# Fitting a nanobody to the archaeal UPF0235 protein DWC01_06630

This site on the archaeal UPF0235 protein DWC01_06630 poses a mixed chemical problem. A loop presents a tryptophan between a lysine and an arginine, so a binder must accommodate a large, mostly nonpolar ring beside positive charges that prefer water.

Target sequence: MDLGRCLTSTLDGAVVLDVEVQPGSTRQGVTGYNKWRSRLCVAVRVEAKQGQANQALVHVLAAQFGIKVAQIEVSTGHRSKQKSLRITASTHTELLERMRVLVEAVQ

Starting nanobody (VHH) sequence: QLQLVESGGGLVQAGGSLRLSCTASGSVYNMGWFRQGPGKEREFVAVIRVDDGSTYYVDSVKGRFTISRDNAKNTLYLQMNSLKSEDTAVYYCAAKVSGYDDEDYWGKGTRVTVSS

The predicted pose of the binder on its target:
Amino acid sequence: MDLGRCLTSTLDGAVVLDVEVQPGSTRQGVTGYNKWRSRLCVAVRVEAKQGQANQALVHVLAAQFGIKVAQIEVSTGHRSKQKSLRITASTHTELLERMRVLVEAVQ
Amino acid sequence: QLQLVESGGGLVQAGGSLRLSCTASGSVYNMGWFRQGPGKEREFVAVIRVDDGSTYYVDSVKGRFTISRDNAKNTLYLQMNSLKSEDTAVYYCAAKVSGYDDEDYWGKGTRVTVSS
Repeated sequence: MDLGRCLTSTLDGAVVLDVEVQPGSTRQGVTGYNKWRSRLCVAVRVEAKQGQANQALVHVLAAQFGIKVAQIEVSTGHRSKQKSLRITASTHTELLERMRVLVEAVQ
Repeated sequence: QLQLVESGGGLVQAGGSLRLSCTASGSVYNMGWFRQGPGKEREFVAVIRVDDGSTYYVDSVKGRFTISRDNAKNTLYLQMNSLKSEDTAVYYCAAKVSGYDDEDYWGKGTRVTVSS
């Protein structure tokens, strides 16, 4: 499973996570991994509205990664289902292991 | 504009083998195969990353299908062994030209029919 392709370490010590978001879902949380696009799949219950899906995404992932909301933010793709998040609370290795557990739990 | 041209589809008996080919007209970030069986949605089959050659497969084809690429010919292959009737589908070559681009490029597809 090539989960590492969705994580990029930055020179200033943050990690950037690439996701694909499904808004308006009956589910909330990590739903899988898109091997074709190299993106973590995340569902949120809120509909795609200005800012609402981004806020829900940040809260959902903060909870599932066990970090504070202040430590994760949408950095690109604010108006797209293809988004990147900047994470300052965890290392590349820690996030990769946590994502592996989350993806395996939903397969 | 990137063009993808598939070939190699056909009729084959269960247990048999086929090799699909796809030639890309330009540079790509990744290439892969999807398939659409009768009455089903198009599904991911396999992908190869051009930068490091790493490959990933849908579970139902692991150990039977092998994706590979000939860089000199800019050609993607799918070697399909131990074919089963459930492998019957139209197989589509797909590519992305950038890791950050949302746009996928698709071939027109090549039909594979596996008879019992």

All structures and binding outcomes here are computed predictions, not measurements. Residues are numbered sequentially along each chain, not by an antibody scheme. Each step mutates the parent, meaning the best binder so far.

## Step 1: N30Y and R49S

When N30Y and R49S are introduced into the parent, predicted binding is weakened. The binder's Asn30 lies against target Trp36 and hydrogen-bonds to its backbone, while Arg49 forms a salt bridge with target Asp2 and hydrogen bonds to Ser38 and the Lys35 backbone. The variant cannot be placed reliably, so loss of these polar links is only a possible cause.

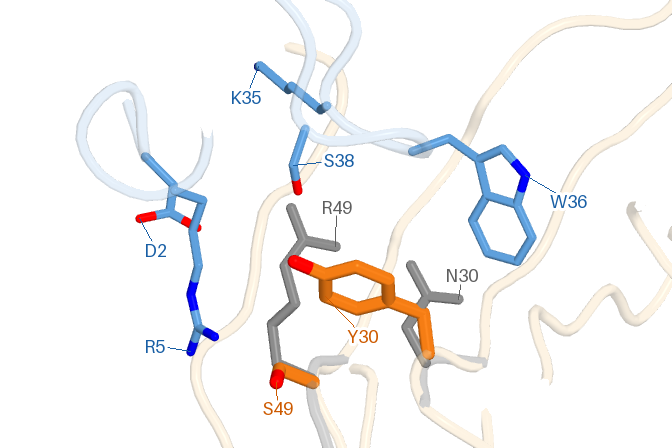
N30Y and R49S are overlaid on the parent's pose near target Asp2, Lys35 and Trp36, with old side chains gray, new ones orange and target residues blue. These views use one predicted model apiece and draw its polar contacts as dashes; the text counts only contacts that most of the models share.

## Step 2: N30S and A94D

Carrying N30S and A94D, the modelled complex appears less stable than the parent's. The binder's Asn30 and Ala94 both touch target Trp36. The new arrangement is uncertain, but burying an aspartate beside that ring could cost water contacts without supplying a charged partner.

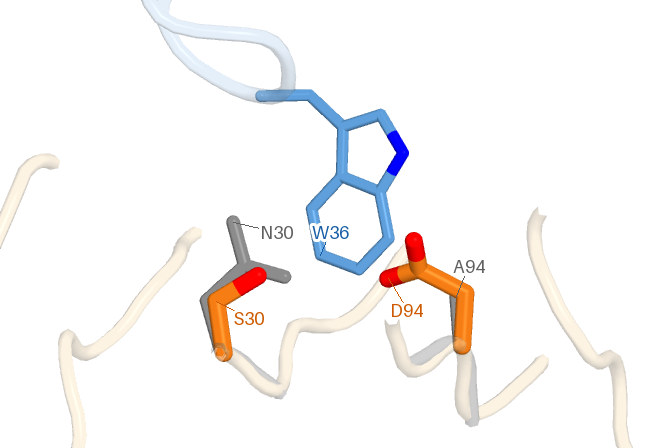
N30S and A94D are overlaid on the parent's pose beside target Trp36.

## Step 3: S54E and A95F

Built from the parent, the S54E and A95F variant is predicted to be the weaker binder. In the parent, Ser54 only grazes target Arg5, and Ala95 hardly reaches target Trp36. Both replacements add bulk, but with no dependable model of the complex, the contacts do not explain the loss.

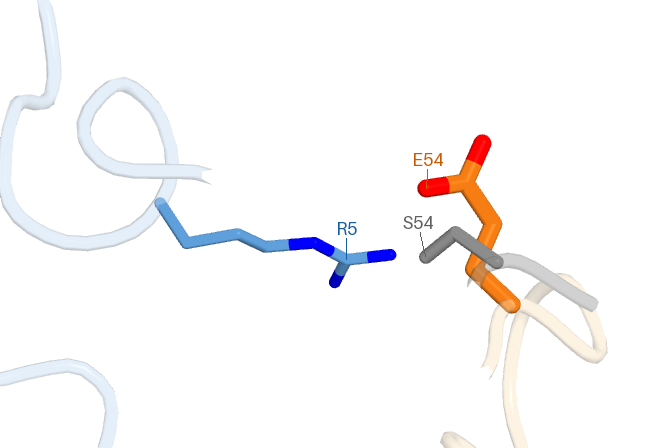
S54E is shown with target Arg5.

## Step 4: Y56W and D102P

Modelling suggests that, with Y56W and D102P, the binder loses affinity. Its Tyr56 rests on target Met1 and Asp2, while Asp102 meets target Gln82 and makes a backbone hydrogen bond to Arg37. The variant's position is unresolved. Proline restricts the backbone and lacks an amide hydrogen, which could disturb that bond.

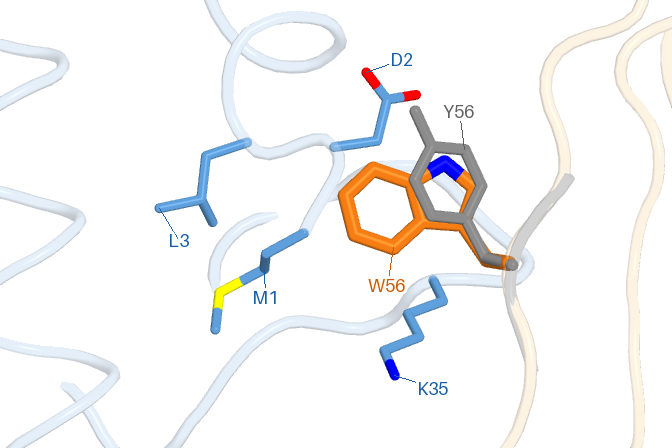
Y56W is overlaid on the parent's pose near target Met1, Asp2, Leu3 and Lys35.

## Step 5: N30A and K96I

Swapped into the parent, N30A and K96I greatly boost predicted binding. The binder's Lys96 touches target Trp36 but holds a positive charge near target Arg37. Ile96 fits against both, plausibly keeping nonpolar contact while removing repulsion. Ala30 gives up the hydrogen bond to Trp36 and scarcely touches it.

Elsewhere, the binder's Tyr56 gains contact with target Arg5 and Lys35, and Tyr100 with target Thr76. Arg49 no longer sits close to the like charge of target Arg5, although Asp52 loses its salt bridge there and Tyr57 its backbone bond to target Lys35. This variant becomes the parent.

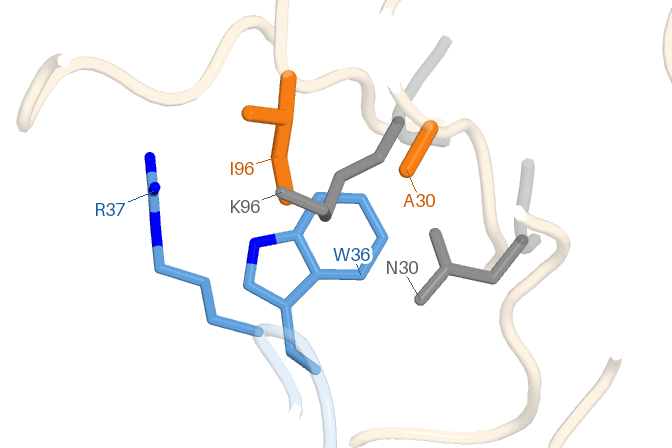
K96I and N30A are shown with target Trp36 and Arg37.

## Step 6: G99E and D104F

Against the target, G99E and D104F make for a far worse predicted binder. In the parent, Gly99 bonds through its backbone to target Arg39. Asp104 touches and hydrogen-bonds to target Trp36 while forming a salt bridge with Arg37. No trustworthy pose emerges, but a phenylalanine side chain can supply neither polar interaction.

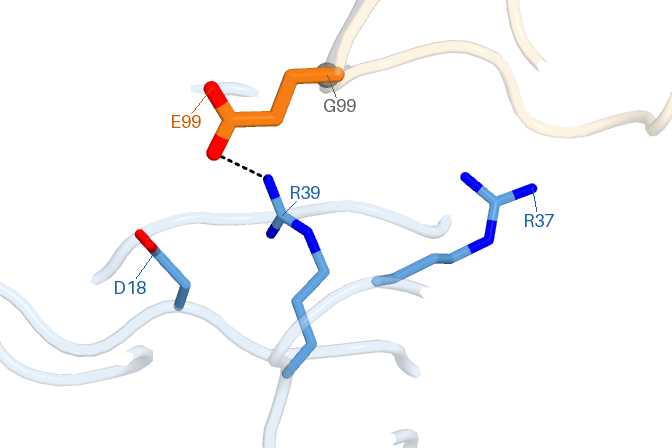
G99E is shown with target Asp18, Arg37 and Arg39.

## Step 7: R49Y and D104V

When R49Y and D104V enter the parent, predicted binding is greatly weakened. The binder's Arg49 now only brushes target Arg5, so removing the Asp104 carboxylate from target Trp36 and Arg37 seems the likelier cause. The new contacts cannot be assigned, and the tyrosine may also contribute.

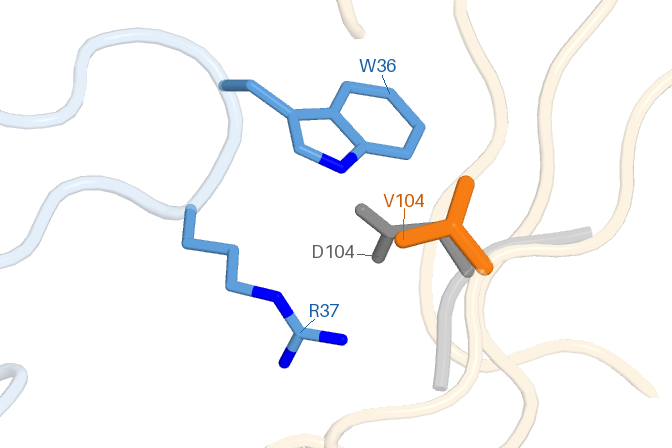
D104V is overlaid on the parent's pose beside target Trp36 and Arg37.

## Step 8: I96L and D101L

With I96L and D101L, the computed complex appears much less stable than the parent's. The binder's Leu96 still meets target Trp36 and Arg37, and Leu101 keeps the backbone bond to Arg37 while adding contact with target Gln82.

However, Gly99 loses its backbone bond to target Arg39, and Tyr100 loses its bond to target Ser80 and its contact with Gln82. Mutations that keep their own contacts may still displace the loop between them.

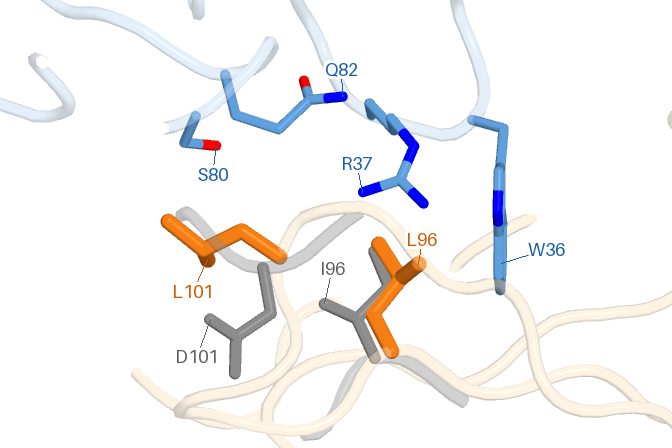
I96L and D101L are shown with target Trp36, Arg37, Ser80 and Gln82.

## Step 9: V47F and Y100N

The V47F and Y100N variant is expected to bind far more weakly than the parent. The binder's Tyr100 spreads across target Thr76, Gln82, Lys83 and Ser84, hydrogen-bonding to Ser84 and, through its backbone, to Ser80. The shorter Asn100 holds no lasting contact.

Phe47 reaches target Lys35 as well as the Trp36 that valine touches, but the binder's Phe44 loses both. The larger ring may simply displace a neighbour.

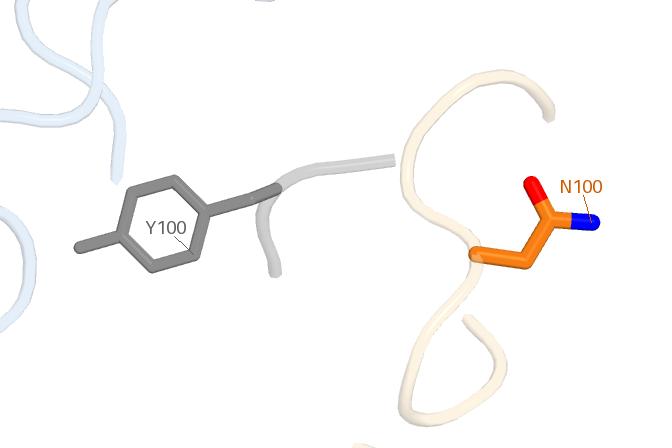
Y100N is shown with the parent laid onto the variant's pose.

## Step 10: D102W and D104Y

Modelling suggests that D102W and D104Y cost the binder much of its affinity. Besides its backbone bond to target Arg37, the parent's Asp102 hydrogen-bonds to target Ser80, Gln82 and the Lys81 backbone. Asp104 engages target Trp36 and Arg37. The variant's placement is uncertain, but bulky neutral rings probably suit this basic patch less than compact acids do.

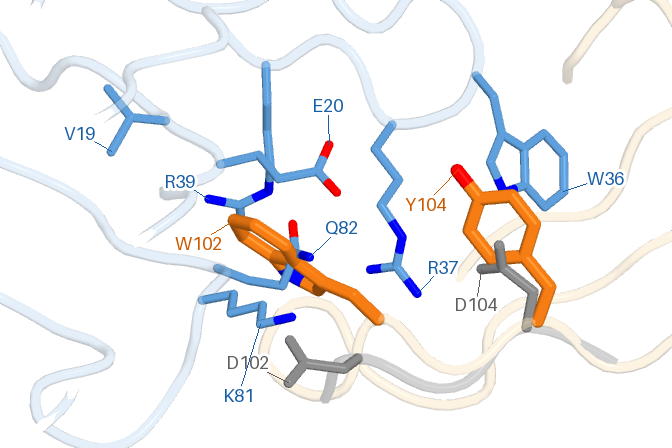
D102W and D104Y are overlaid on the parent's pose near target Trp36, Arg37, Lys81 and Gln82.

## Step 11: V47E and E103D

Placed in the parent, V47E and E103D severely impair predicted binding. The binder's Glu47 retains contact with target Trp36 and adds a salt bridge to Arg5, while Asp103 preserves the backbone bond to target Arg37. These contacts do not explain the loss. Perhaps burying a charge beside tryptophan costs more than the salt bridge returns.

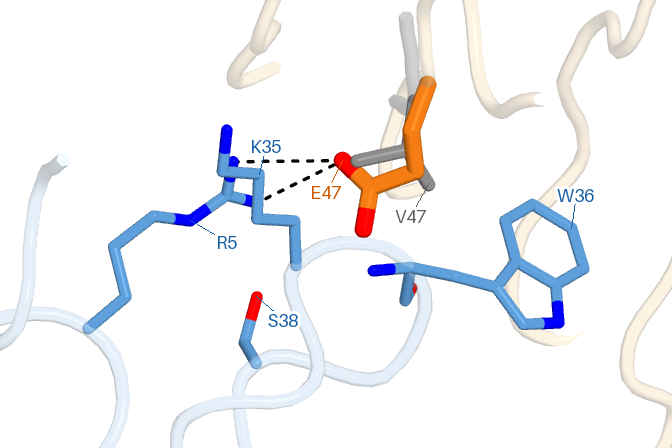
V47E is shown with target Arg5, Lys35, Trp36 and Ser38.

## Step 12: Y100I and D101L

Y100I and D101L make for a much worse binder in the model. Ile100 keeps none of tyrosine's steady contacts with the target, suggesting that hydrophobicity alone is insufficient there. Leu101 loses the backbone bond to target Arg37, and the binder's Asp102 no longer rests on target Lys81. A restored salt bridge from Asp52 to target Arg5 does not compensate.

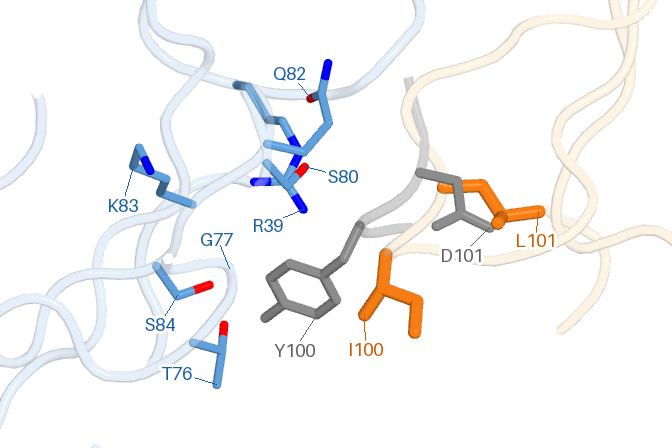
Y100I and D101L are shown with target Thr76, Ser80, Gln82, Lys83 and Ser84.

## Step 13: S54K and A95V

When S54K and A95V are introduced, computed binding weakens sharply. The binder's Ser54 now hydrogen-bonds to target Arg5, whereas Lys54 brings a like charge against it, which is probably unfavorable. Val95, like alanine, hardly meets target Trp36. Farther away, Gly99 loses its bond to target Arg39, and Tyr100 loses contact with target Thr76 and Gln82, though the loop gains bonds to target Arg79 and Ser80.

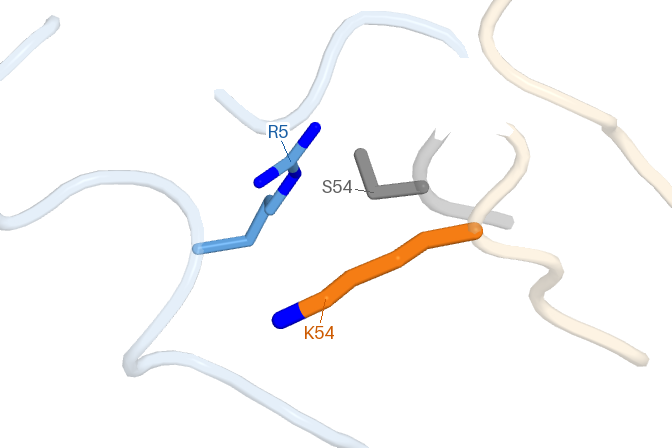
S54K is shown with target Arg5.

## Step 14: S98G and D101S

Carrying S98G and D101S, the modelled complex appears more stable than the parent's. The binder's Ser98 only skims target Arg37, and Gly98 has no persistent contact. Ser101 makes the same backbone bond to Arg37 as aspartate. The contacts leave the gain unexplained, although smaller side chains might let the loop settle more easily. Both mutations pass into the new parent.

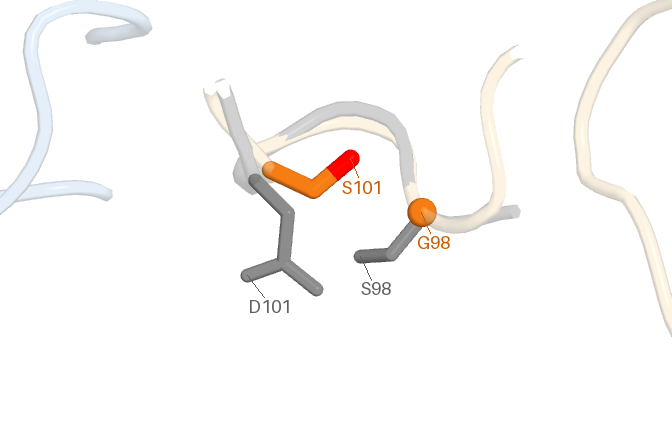
D101S and S98G are shown in close-up, with no target residue near enough to draw.

## Step 15: G99L and Y100G

Built from this parent, the G99L and Y100G variant is by far the weaker predicted binder. Leu99 loses the backbone bond to target Arg39, and Gly100 reduces tyrosine's broad footprint to a glancing contact with target Ser80. The binder's Asp102 also loses its backbone bond to target Arg37, suggesting that the disturbance spreads along the loop.

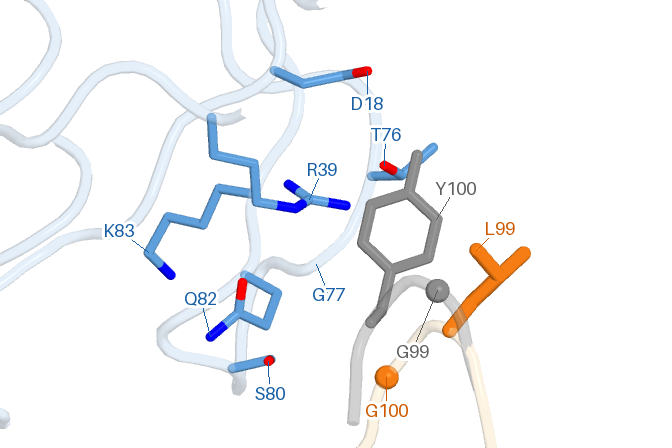
Y100G and G99L are shown with target Arg39, Thr76, Ser80, Gln82 and Lys83.

## Step 16: A94Y and S101Q

Modelling suggests a large loss of affinity with A94Y and S101Q. In the parent, Ala94 sits against target Trp36 and Ser101 bonds through its backbone to target Arg37. No reliable structure is available for the variant, but tyrosine could crowd the space that the tryptophan occupies.

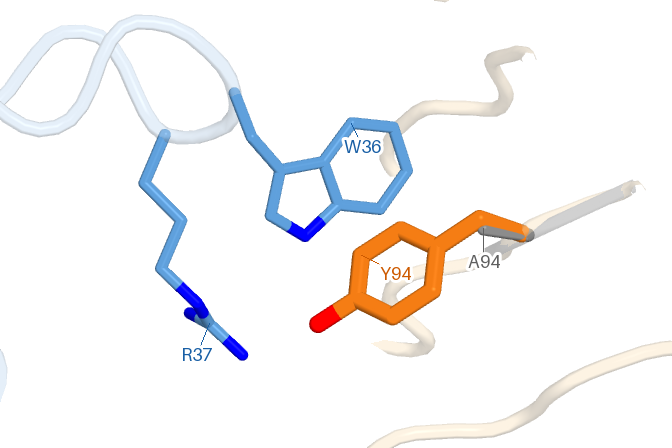
A94Y is overlaid on the parent's pose beside target Trp36 and Arg37.

## Step 17: V28A and D51A

Swapped into the parent, V28A and D51A leave predicted binding essentially unaltered. Neither binder position has a steady target contact before or after, which probably explains the tolerance. The binder's Arg49 comes near the like charge of target Arg5 without evident cost. The parent is retained.

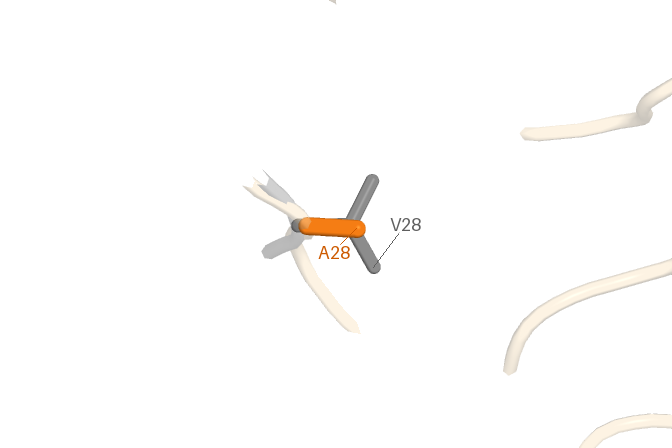
V28A is shown in close-up, with no target residue near enough to draw.

## Step 18: Y56N and G99P

Against the target, Y56N and G99P make for a better predicted binder. Asn56 keeps tyrosine's contact with target Arg5 but gives up Lys35 and a hydrogen bond to the Asp2 backbone. Nearby, the binder's Thr55 and Tyr57 gain backbone bonds to target Arg5 and Lys35 respectively, and Asp59 gains a salt bridge to Lys35.

Pro99 preserves the backbone bond to target Arg39. The smaller residue at 56 may let its neighbours approach, while proline may steady the loop. Both mutations are kept.

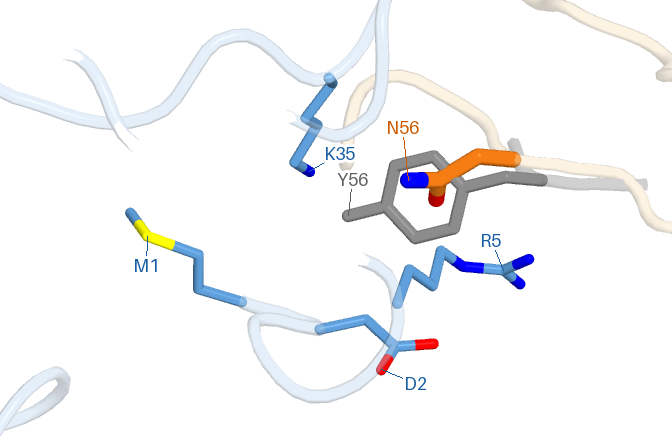
Y56N is shown with target Met1, Asp2, Arg5 and Lys35.

## The resulting design

The best design comes from step 18 and carries N30A, Y56N, K96I, S98G, G99P and D101S. Its interface is confidently modelled, and its predicted binding is far better than that of the starting nanobody.

Final sequence: QLQLVESGGGLVQAGGSLRLSCTASGSVYAMGWFRQGPGKEREFVAVIRVDDGSTNYVDSVKGRFTISRDNAKNTLYLQMNSLKSEDTAVYYCAAIVGPYSDEDYWGKGTRVTVSS

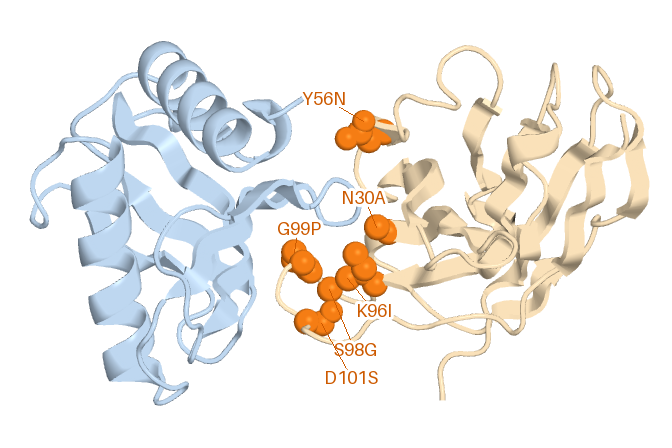
The whole final complex shows the target in pale blue and the binder in pale orange, with side chains that differ from the start as orange spheres.

## What this target wants from a binder

Because the mutations come in pairs, preferences at single positions remain inferences. Around target Trp36, the predictions favor a nonpolar cradle formed by the binder's Phe34, Phe44, Val47, Ala94 and Ile96. At its edge, they favor aspartate at 104, which serves both the tryptophan and neighbouring Arg37.

In the binder's long third loop, they favor a shape that lets residues 99 to 103 make backbone bonds to target Arg37, Arg39 and Ser80. Glycine at 98, proline at 99 and serine at 101 suit that shape. Tyr100 supplies a broad ring and hydrogen bonding at target Thr76 and Gln82 to Ser84, and Asp102 supplies polar links to target Ser80 and Lys81. Toward target Arg5 and Lys35, the best model has a modest polar side chain at binder position 56 and an acid at 59.

The predictions disfavor charge or extra bulk at binder positions 47 and 94, positive charge at 54 or 96, leucine at 101, and the tested replacements of Tyr100, Asp102 and Asp104.